Fitting a minibinder to a helical patch on an archaeal HEPN protein

The site on this archaeal HEPN domain-containing protein posed a problem of mixed chemistry. Oily side chains lay along a helix, with a positively charged lysine toward one end and a negatively charged glutamate toward the other. Covering oily surface is generally favorable, but taking water away from a charge is costly unless a new partner replaces it.

The target sequence was: MNLNYKKIAIAFLKEAYQDFEAVDILIEHEVFNLSIYHAQQAVEKLLKSCLAIEGEVGIFKHEIFPYFKRVFESKLDQNSLDKLEECVSVLEEEWAKPRYPGWDEIDDTVWTPSEAYTKEDALDRKKRMKKVFEILIEMLKSHYEIEIPQ

The starting minibinder, 64 residues long, was: MLEDYDLADRDDVFDAIVMAAAEAEDEEELEERLQDIKDAVKESMGGNEAIIQYVDNLKEFFLQ

Predicted structure:
């Protein structure tokens, strides 16, 4: 690789913060399904930013936490890793469902994301997103020289 | 490679640009790859100015 992995990490981080900032805006406008999508996107891009710093680019677009854990387990204490896994596992499934109608196998019905997600769902996913950011931004500041966007 | 991306999707365009930056061996190859992405966006979108401007902004960031 002949290019600066740090630049790639910064680009992901800037995009992650755009998604992060969108969450509250969408909750304020009662667009709960899309706030959840952007919470998932913010976390995914933050994980990719961390991976890029270590030169790990080209990872799976939507479900990258097992790989992240193997790369970063030496940089995080077990409580932080467990909390990250808890938060990310809930968010990992939110890349498609918030944007597309789906099939409810139990009820044999079609549901729509705008009707199915509630404010409580959105606040839960926001809380999980914020916890992931708290842990990983601190890791980035403690272990890496990288500019954190405002 | 570009056929794996939805060039109408801003996030897929970003991912394509990141992969070009990671894979290019030097700045000349990077510039060529980024221009190919821009040209592909122009063809697939019929001139979506927001995504084209986004590509231009990222080209400037990565080539600096």
């Amino acid at each position: 690789m002949n290019l600066n992995y740090k630049k790639i990490a910064i680009a992901f981080l800037k995009e992650a913060y755009q998604d992060f900032e969108a969450v509250d805006i969408l909750i304020e406008h009662e667009v709960f399904n899309l706030s959840i999508y952007h919470a998932q996107q913010a976390v995914e891009k933050l994980l990719k930013s961390c991976l890029a710093i270590e030169g790990e680019v080209g990872i799976f677009k939507h479900e990258i936490f097992p790989y992240f854990k193997r790369v970063f387990e030496s940089k995080l204490d077990q409580n932080s890793l467990d909390k990250l896994e808890e938060c990310v596992s809930v968010l990992e499934e939110e890349w498609a469902k918030p944007r597309y109608p789906g099939w409810d196998e139990i009820d044999d019905t079609v549901w729509t994301p705008s009707e199915a997600y509630t404010k409580e769902d959105a606040l839960d996913r926001k809380k999980r997103m914020k916890k992931v950011f708290e842990i990983l931004i601190e890791m980035l500041k403690s272990h890496y020289e990288i500019e954190i966007p405002q | 490679m570009l056929e794996d991306y939805d060039l109408a999707d801003r996030d897929d365009v970003f991912d394509a640009i990141v992969m070009a930056a990671a894979e290019a061996e030097d700045e000349e190859e990077l510039e060529e790859r980024l221009q190919d992405i821009k040209d592909a966006v122009k063809e697939s979108m019929g001139g979506n100015e927001a995504i084209i401007q986004y590509v231009d902004n990222l080209k400037e960031f990565f080539l600096q």

All structures and outcomes described here were predicted by a model, and none was verified by measurement. Each design was made by editing the template, meaning the best design up to that point. The starting binder, which met the target mainly through its first and third helices, served as the first template.

The first design carried D11N/F62M. Binder D11 had formed a salt bridge with target K45 and a hydrogen bond to target Y37, while binder F62 rested against target K7, I8 and A11. After the edits, the binder was predicted to hold the target more loosely than the template did. The model could not place it reliably. Losing the charge pair, the aromatic ring or both may have been responsible.

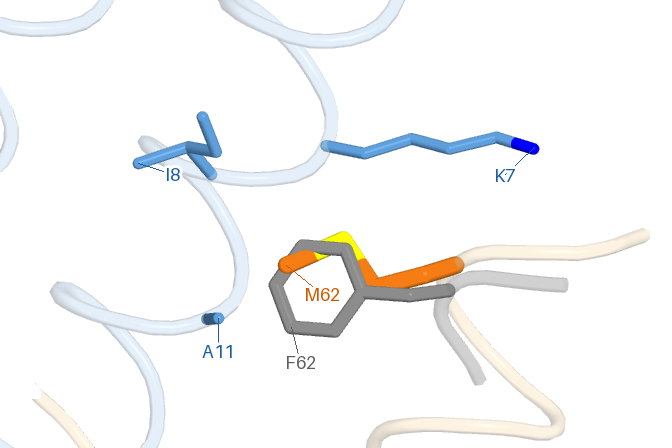
F62M beside target K7, I8 and A11, with the old side chain in gray, the new one in orange and target residues in blue. Only one of the repeated predictions is pictured each time, with dashes for its possible hydrogen bonds; the text follows the consensus of the predictions, so the two can differ.

Next came V18I/Q64S. In the binder's first helix, V18 had leaned on target I8 and F12, and the binder's terminal Q64 had a backbone hydrogen bond to target K7. Grafting these edits onto the template improved its predicted grip, and this design became the template. Both new residues kept the same partners. Isoleucine's extra carbon may have filled the oily patch better, though serine could also have contributed.

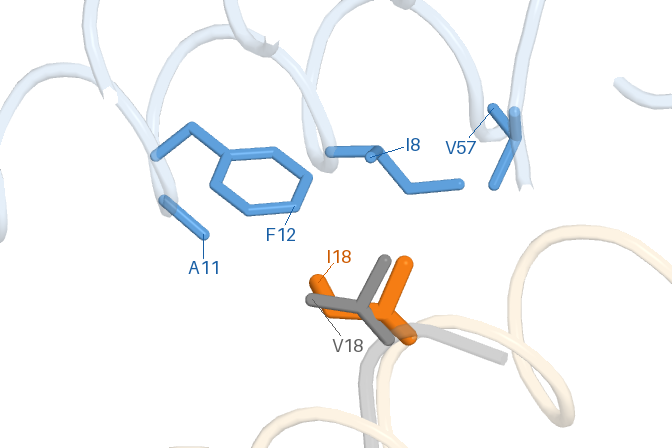
V18I among target I8, A11, F12 and V57.

A22E/L30D introduced two acids. Binder A22 had sat against target V57 with a backbone hydrogen bond to target N2, and L30, in the binder's second helix, had grazed target N4. Relative to the template, computed affinity was sharply lowered, and no dependable pose emerged. Glutamate may have been too large and polar beside a valine, while aspartate may have destabilized the second helix.

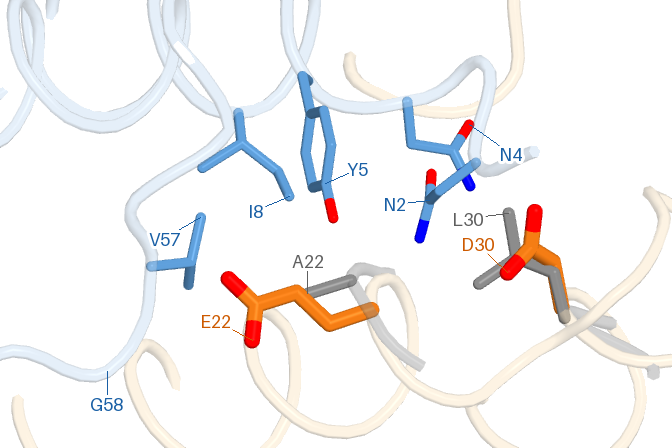
An overlay of A22E/L30D near target N2, N4, I8 and V57.

R10S/M19Q/A21F changed the binder's first helix. There, R10 had a salt bridge to target E15, M19 brushed target V57 and G58, and A21 nestled against target I8 with a backbone hydrogen bond to target N4. This variant was predicted to bind far less tightly than the template. Its placement was uncertain, but serine could not supply arginine's charge, and phenylalanine may have overfilled the alanine's space.

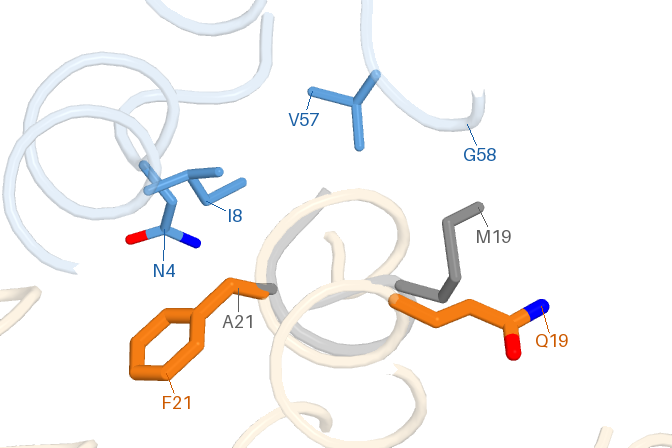
An overlay of A21F and M19Q near target N4, I8, V57 and G58.

F14R/M19L/A21R edited binder M19 and A21 again, along with F14, whose ring had lain across target A11, F12 and E15. Introducing these edits gave much looser predicted binding, with no trustworthy contacts to inspect. A plausible reading was that the arginines brought long, charged side chains to surface better matched by nonpolar ones.

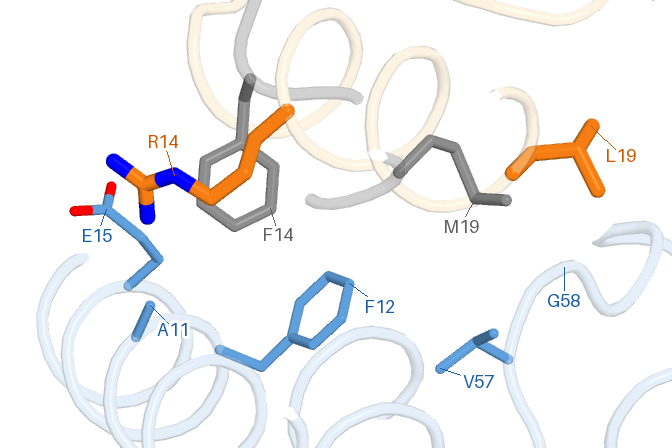
F14R and M19L with target A11, F12, E15, V57 and G58.

F62I/S64N altered the binder's far end. Both old residues had backbone hydrogen bonds to target K7, and F62 also pressed against target K7 and I8. After this pair, the modelled hold was far looser than the template's, and the pose was unresolved. Isoleucine is oily too, but it branches close to the backbone and may have lacked the ring's reach.

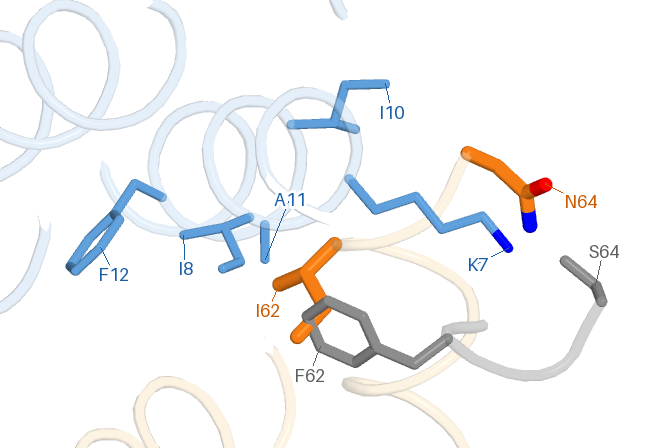
An overlay of F62I/S64N near target K7, I8, I10, A11 and F12.

F14V/Y54R replaced two binder aromatics: F14, which covered target A11, F12 and E15, and Y54, which just reached target E15 from the third helix. Adding these edits to the template greatly loosened its predicted grip. The model settled on no clear arrangement. Valine probably left part of the patch uncovered, and any attraction between the new arginine and target E15 seemed insufficient to compensate.

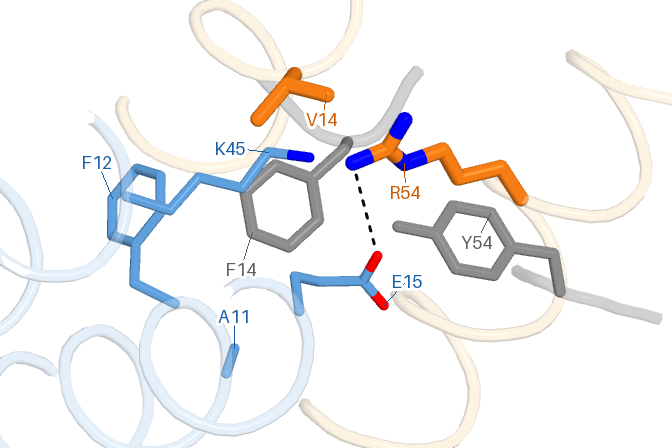
F14V/Y54R with target A11, F12, E15 and K45.

R10Q/L63Y/S64Q restored the binder's original terminal glutamine alongside two other edits. Binder R10 had paired with target E15, L63 had skimmed target K7, and S64 had a backbone hydrogen bond to that same lysine. Expected affinity fell far below the template's, and the new contacts could not be read reliably. Neutral glutamine cannot form a salt bridge, which made R10Q a reasonable suspect, though the edits near the tail could also have mattered.

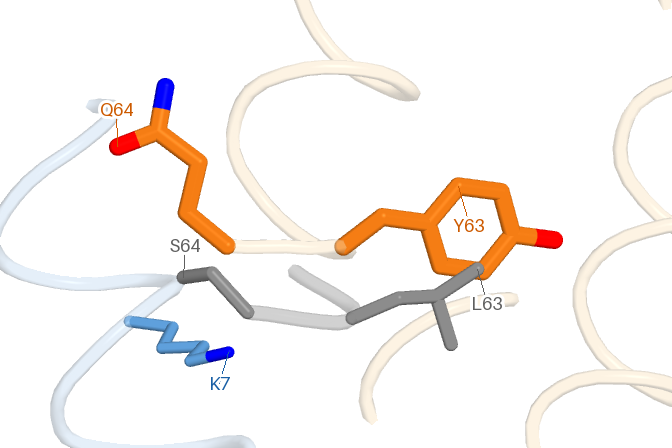
S64Q and L63Y beside target K7.

In R10P/A22V, the binder gave up the arginine paired with target E15 and the alanine next to target N2 and V57. The variant was modelled as binding much less tightly than the template, without a convincing pose. Proline removed the charge and may have distorted the first helix, while valine may have crowded a close approach to the target.

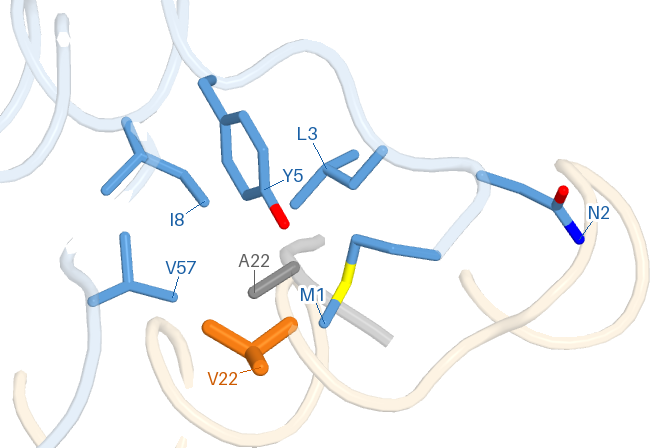
A22V near target M1, N2, L3, Y5, I8 and V57.

Y54F/F62M removed the hydroxyl from binder Y54, at the edge of target E15, and the ring from binder F62, against target K7 and I8. With both introduced, predicted binding became far looser, and the binder's position was left in doubt. F62M had now appeared in two losing designs, suggesting that flexible methionine was a poor substitute for a flat ring, although it was never tested alone.

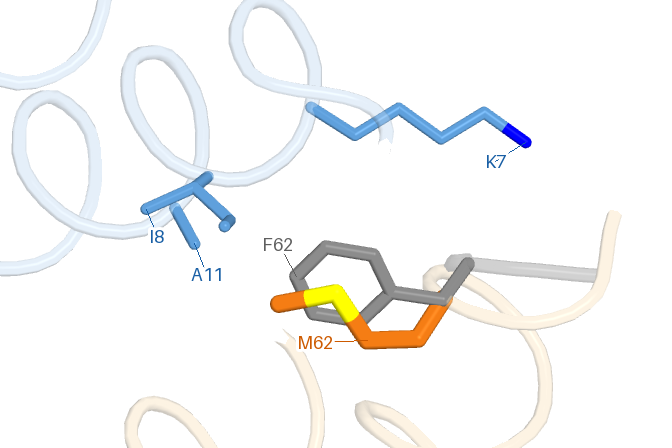
F62M with target K7, I8 and A11.

M19R/E23S/A24H lay around the end of the binder's first helix. M19 had lightly touched target V57 and G58, E23 had no lasting partner, and A24, in the following loop, had grazed target N2. After these edits, the binder was expected to hold on more loosely than the template. No reliable pose was available, and such faint original contacts explained little. Arginine may have been unwelcome beside the target's valine.

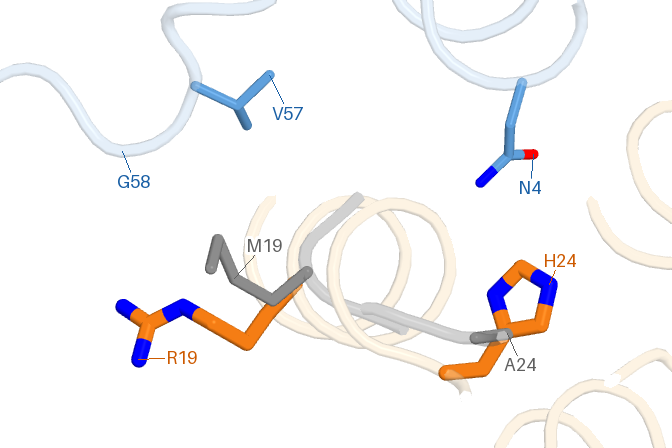
M19R and A24H near target N4, V57 and G58.

K42E/Y54F combined a charge reversal in the binder's second helix with removal of the tyrosine hydroxyl. Binder K42 had made no persistent target contact, and Y54 only a glancing one with target E15. Grafting the pair onto the template improved its computed grip, and both edits were carried forward. Binder E42 stayed clear of the target and F54 still brushed target E15, so the contacts did not explain the gain. That Y54F was tolerated here did strengthen the suspicion against F62M.

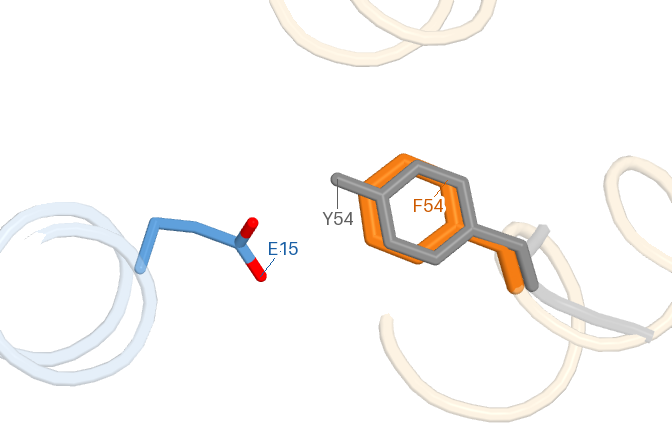
Y54F beside target E15.

I18L/A21G reshaped two neighbors on the binder's first helix. I18 had fitted against target I8 and F12, and A21 had met target I8 while making a backbone hydrogen bond to target N4. Relative to the new template, predicted affinity was greatly lowered, and the geometry was uncertain. Leucine's different branching may have spoiled the fit, or glycine may have left a gap and made the helix floppier.

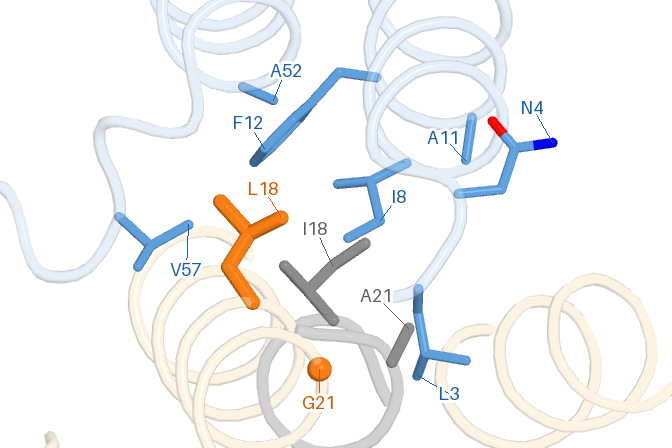
I18L/A21G near target N4, I8, A11, F12 and V57.

A21K/L58I changed the binder's alanine beside target N4 and I8, together with a third-helix leucine that had no regular target contact. This variant was computed to bind far less tightly than the template and could not be positioned with confidence. Designs with phenylalanine, arginine, glycine or lysine at binder position 21 had all lost ground. That suggested a space suited to a methyl group, though each had carried other edits.

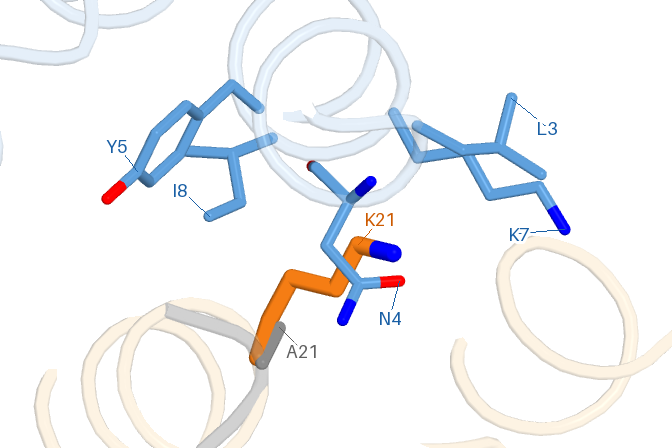
An overlay of A21K near target L3, N4, Y5, K7 and I8.

F14H/I18L/A24I edited binder F14, over target A11, F12 and E15, binder I18, against target I8 and F12, and binder A24, which now skimmed target N4. Introducing the three gave much looser modelled binding and no firm pose. Histidine is smaller and more polar than phenylalanine and may have covered the oily surface poorly. I18L, present in another large loss, was also a suspect.

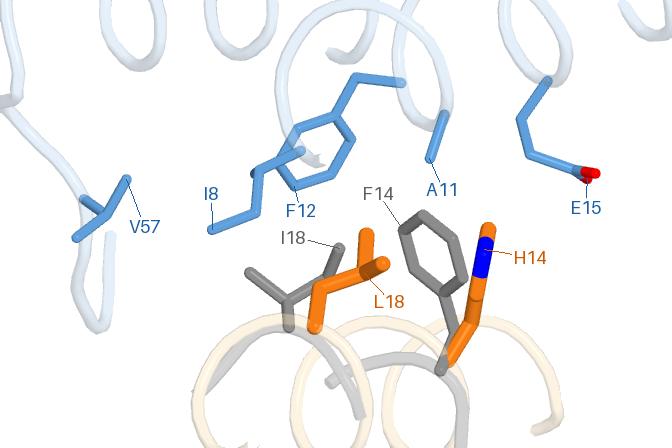
I18L and F14H with target I8, A11, F12, E15 and V57.

D6N/A8K/D36E changed two residues in the binder's opening loop and one in its second helix, none in sustained contact with the target. After these edits, the binder was predicted to hold on more tightly than the template, which it replaced. The new residues also lacked steady target partners, leaving no direct explanation. Making an acidic loop less negative might have eased repulsion within the binder.

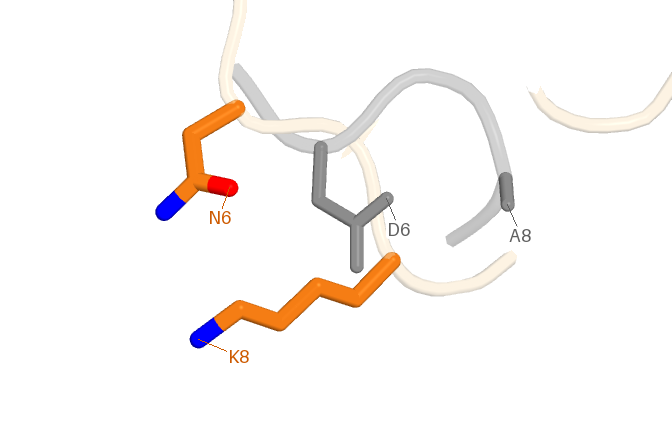
D6N and A8K on the binder, with no target residue near enough to draw.

M1H/E32R altered the binder's first residue and a glutamate in its second helix, neither of which had a stable target contact. Adding them to the template improved its predicted grip, and both were kept. Binder H1 and R32 formed no lasting target contacts either. A further drop in negative charge may have helped, but the interface itself offered no answer.

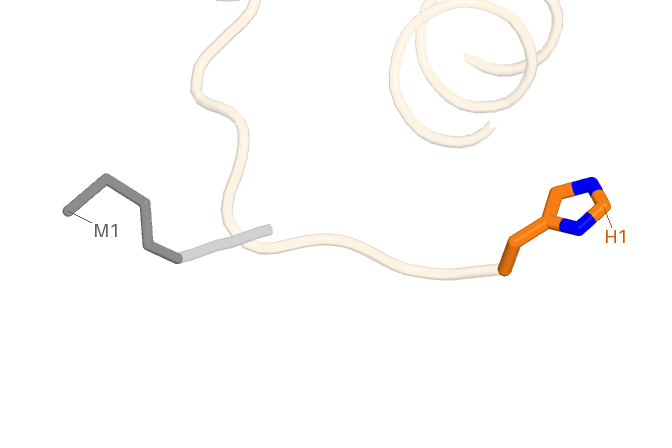
An overlay of binder M1H, with no target residue near enough to draw.

That design was the best overall, with far better predicted binding than the start. It carried M1H/D6N/A8K/V18I/E32R/D36E/K42E/Y54F/Q64S.

Its sequence was: HLEDYNLKDRDDVFDAIIMAAAEAEDEEELERRLQEIKDAVEESMGGNEAIIQFVDNLKEFFLS

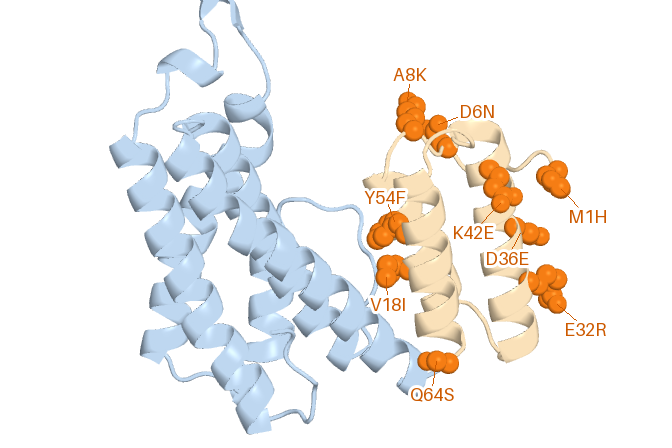
The whole final complex, with the target in pale blue, the binder in pale orange and side chains that differ from the start as orange spheres.

The predictions favored a closely fitted nonpolar strip on the binder's first helix. That meant a phenylalanine ring at position 14 over target A11, F12 and E15, isoleucine at 18 against target I8 and F12, and small alanines at 21 and 22 beside target I8 and V57, respectively. At the strip's edge, binder R10 supplied a positive partner for target E15. From the binder's third helix, F54 lay against target E15, F61 against target K7 and I10, and F62 against target K7, I8 and A11, though F61 was never edited. Backbone hydrogen bonds to target N4 and K7 completed the modelled interface.

The predictions disfavored designs that removed the binder's charge at 10, replaced its phenylalanine at 14 or 62, put leucine at 18 or glycine at 21, or added bulk at 21 or 22. Because edits always came in groups, these were patterns and not isolated effects. The favored designs kept the central side chains close to their original shapes and made their charge changes away from the interface.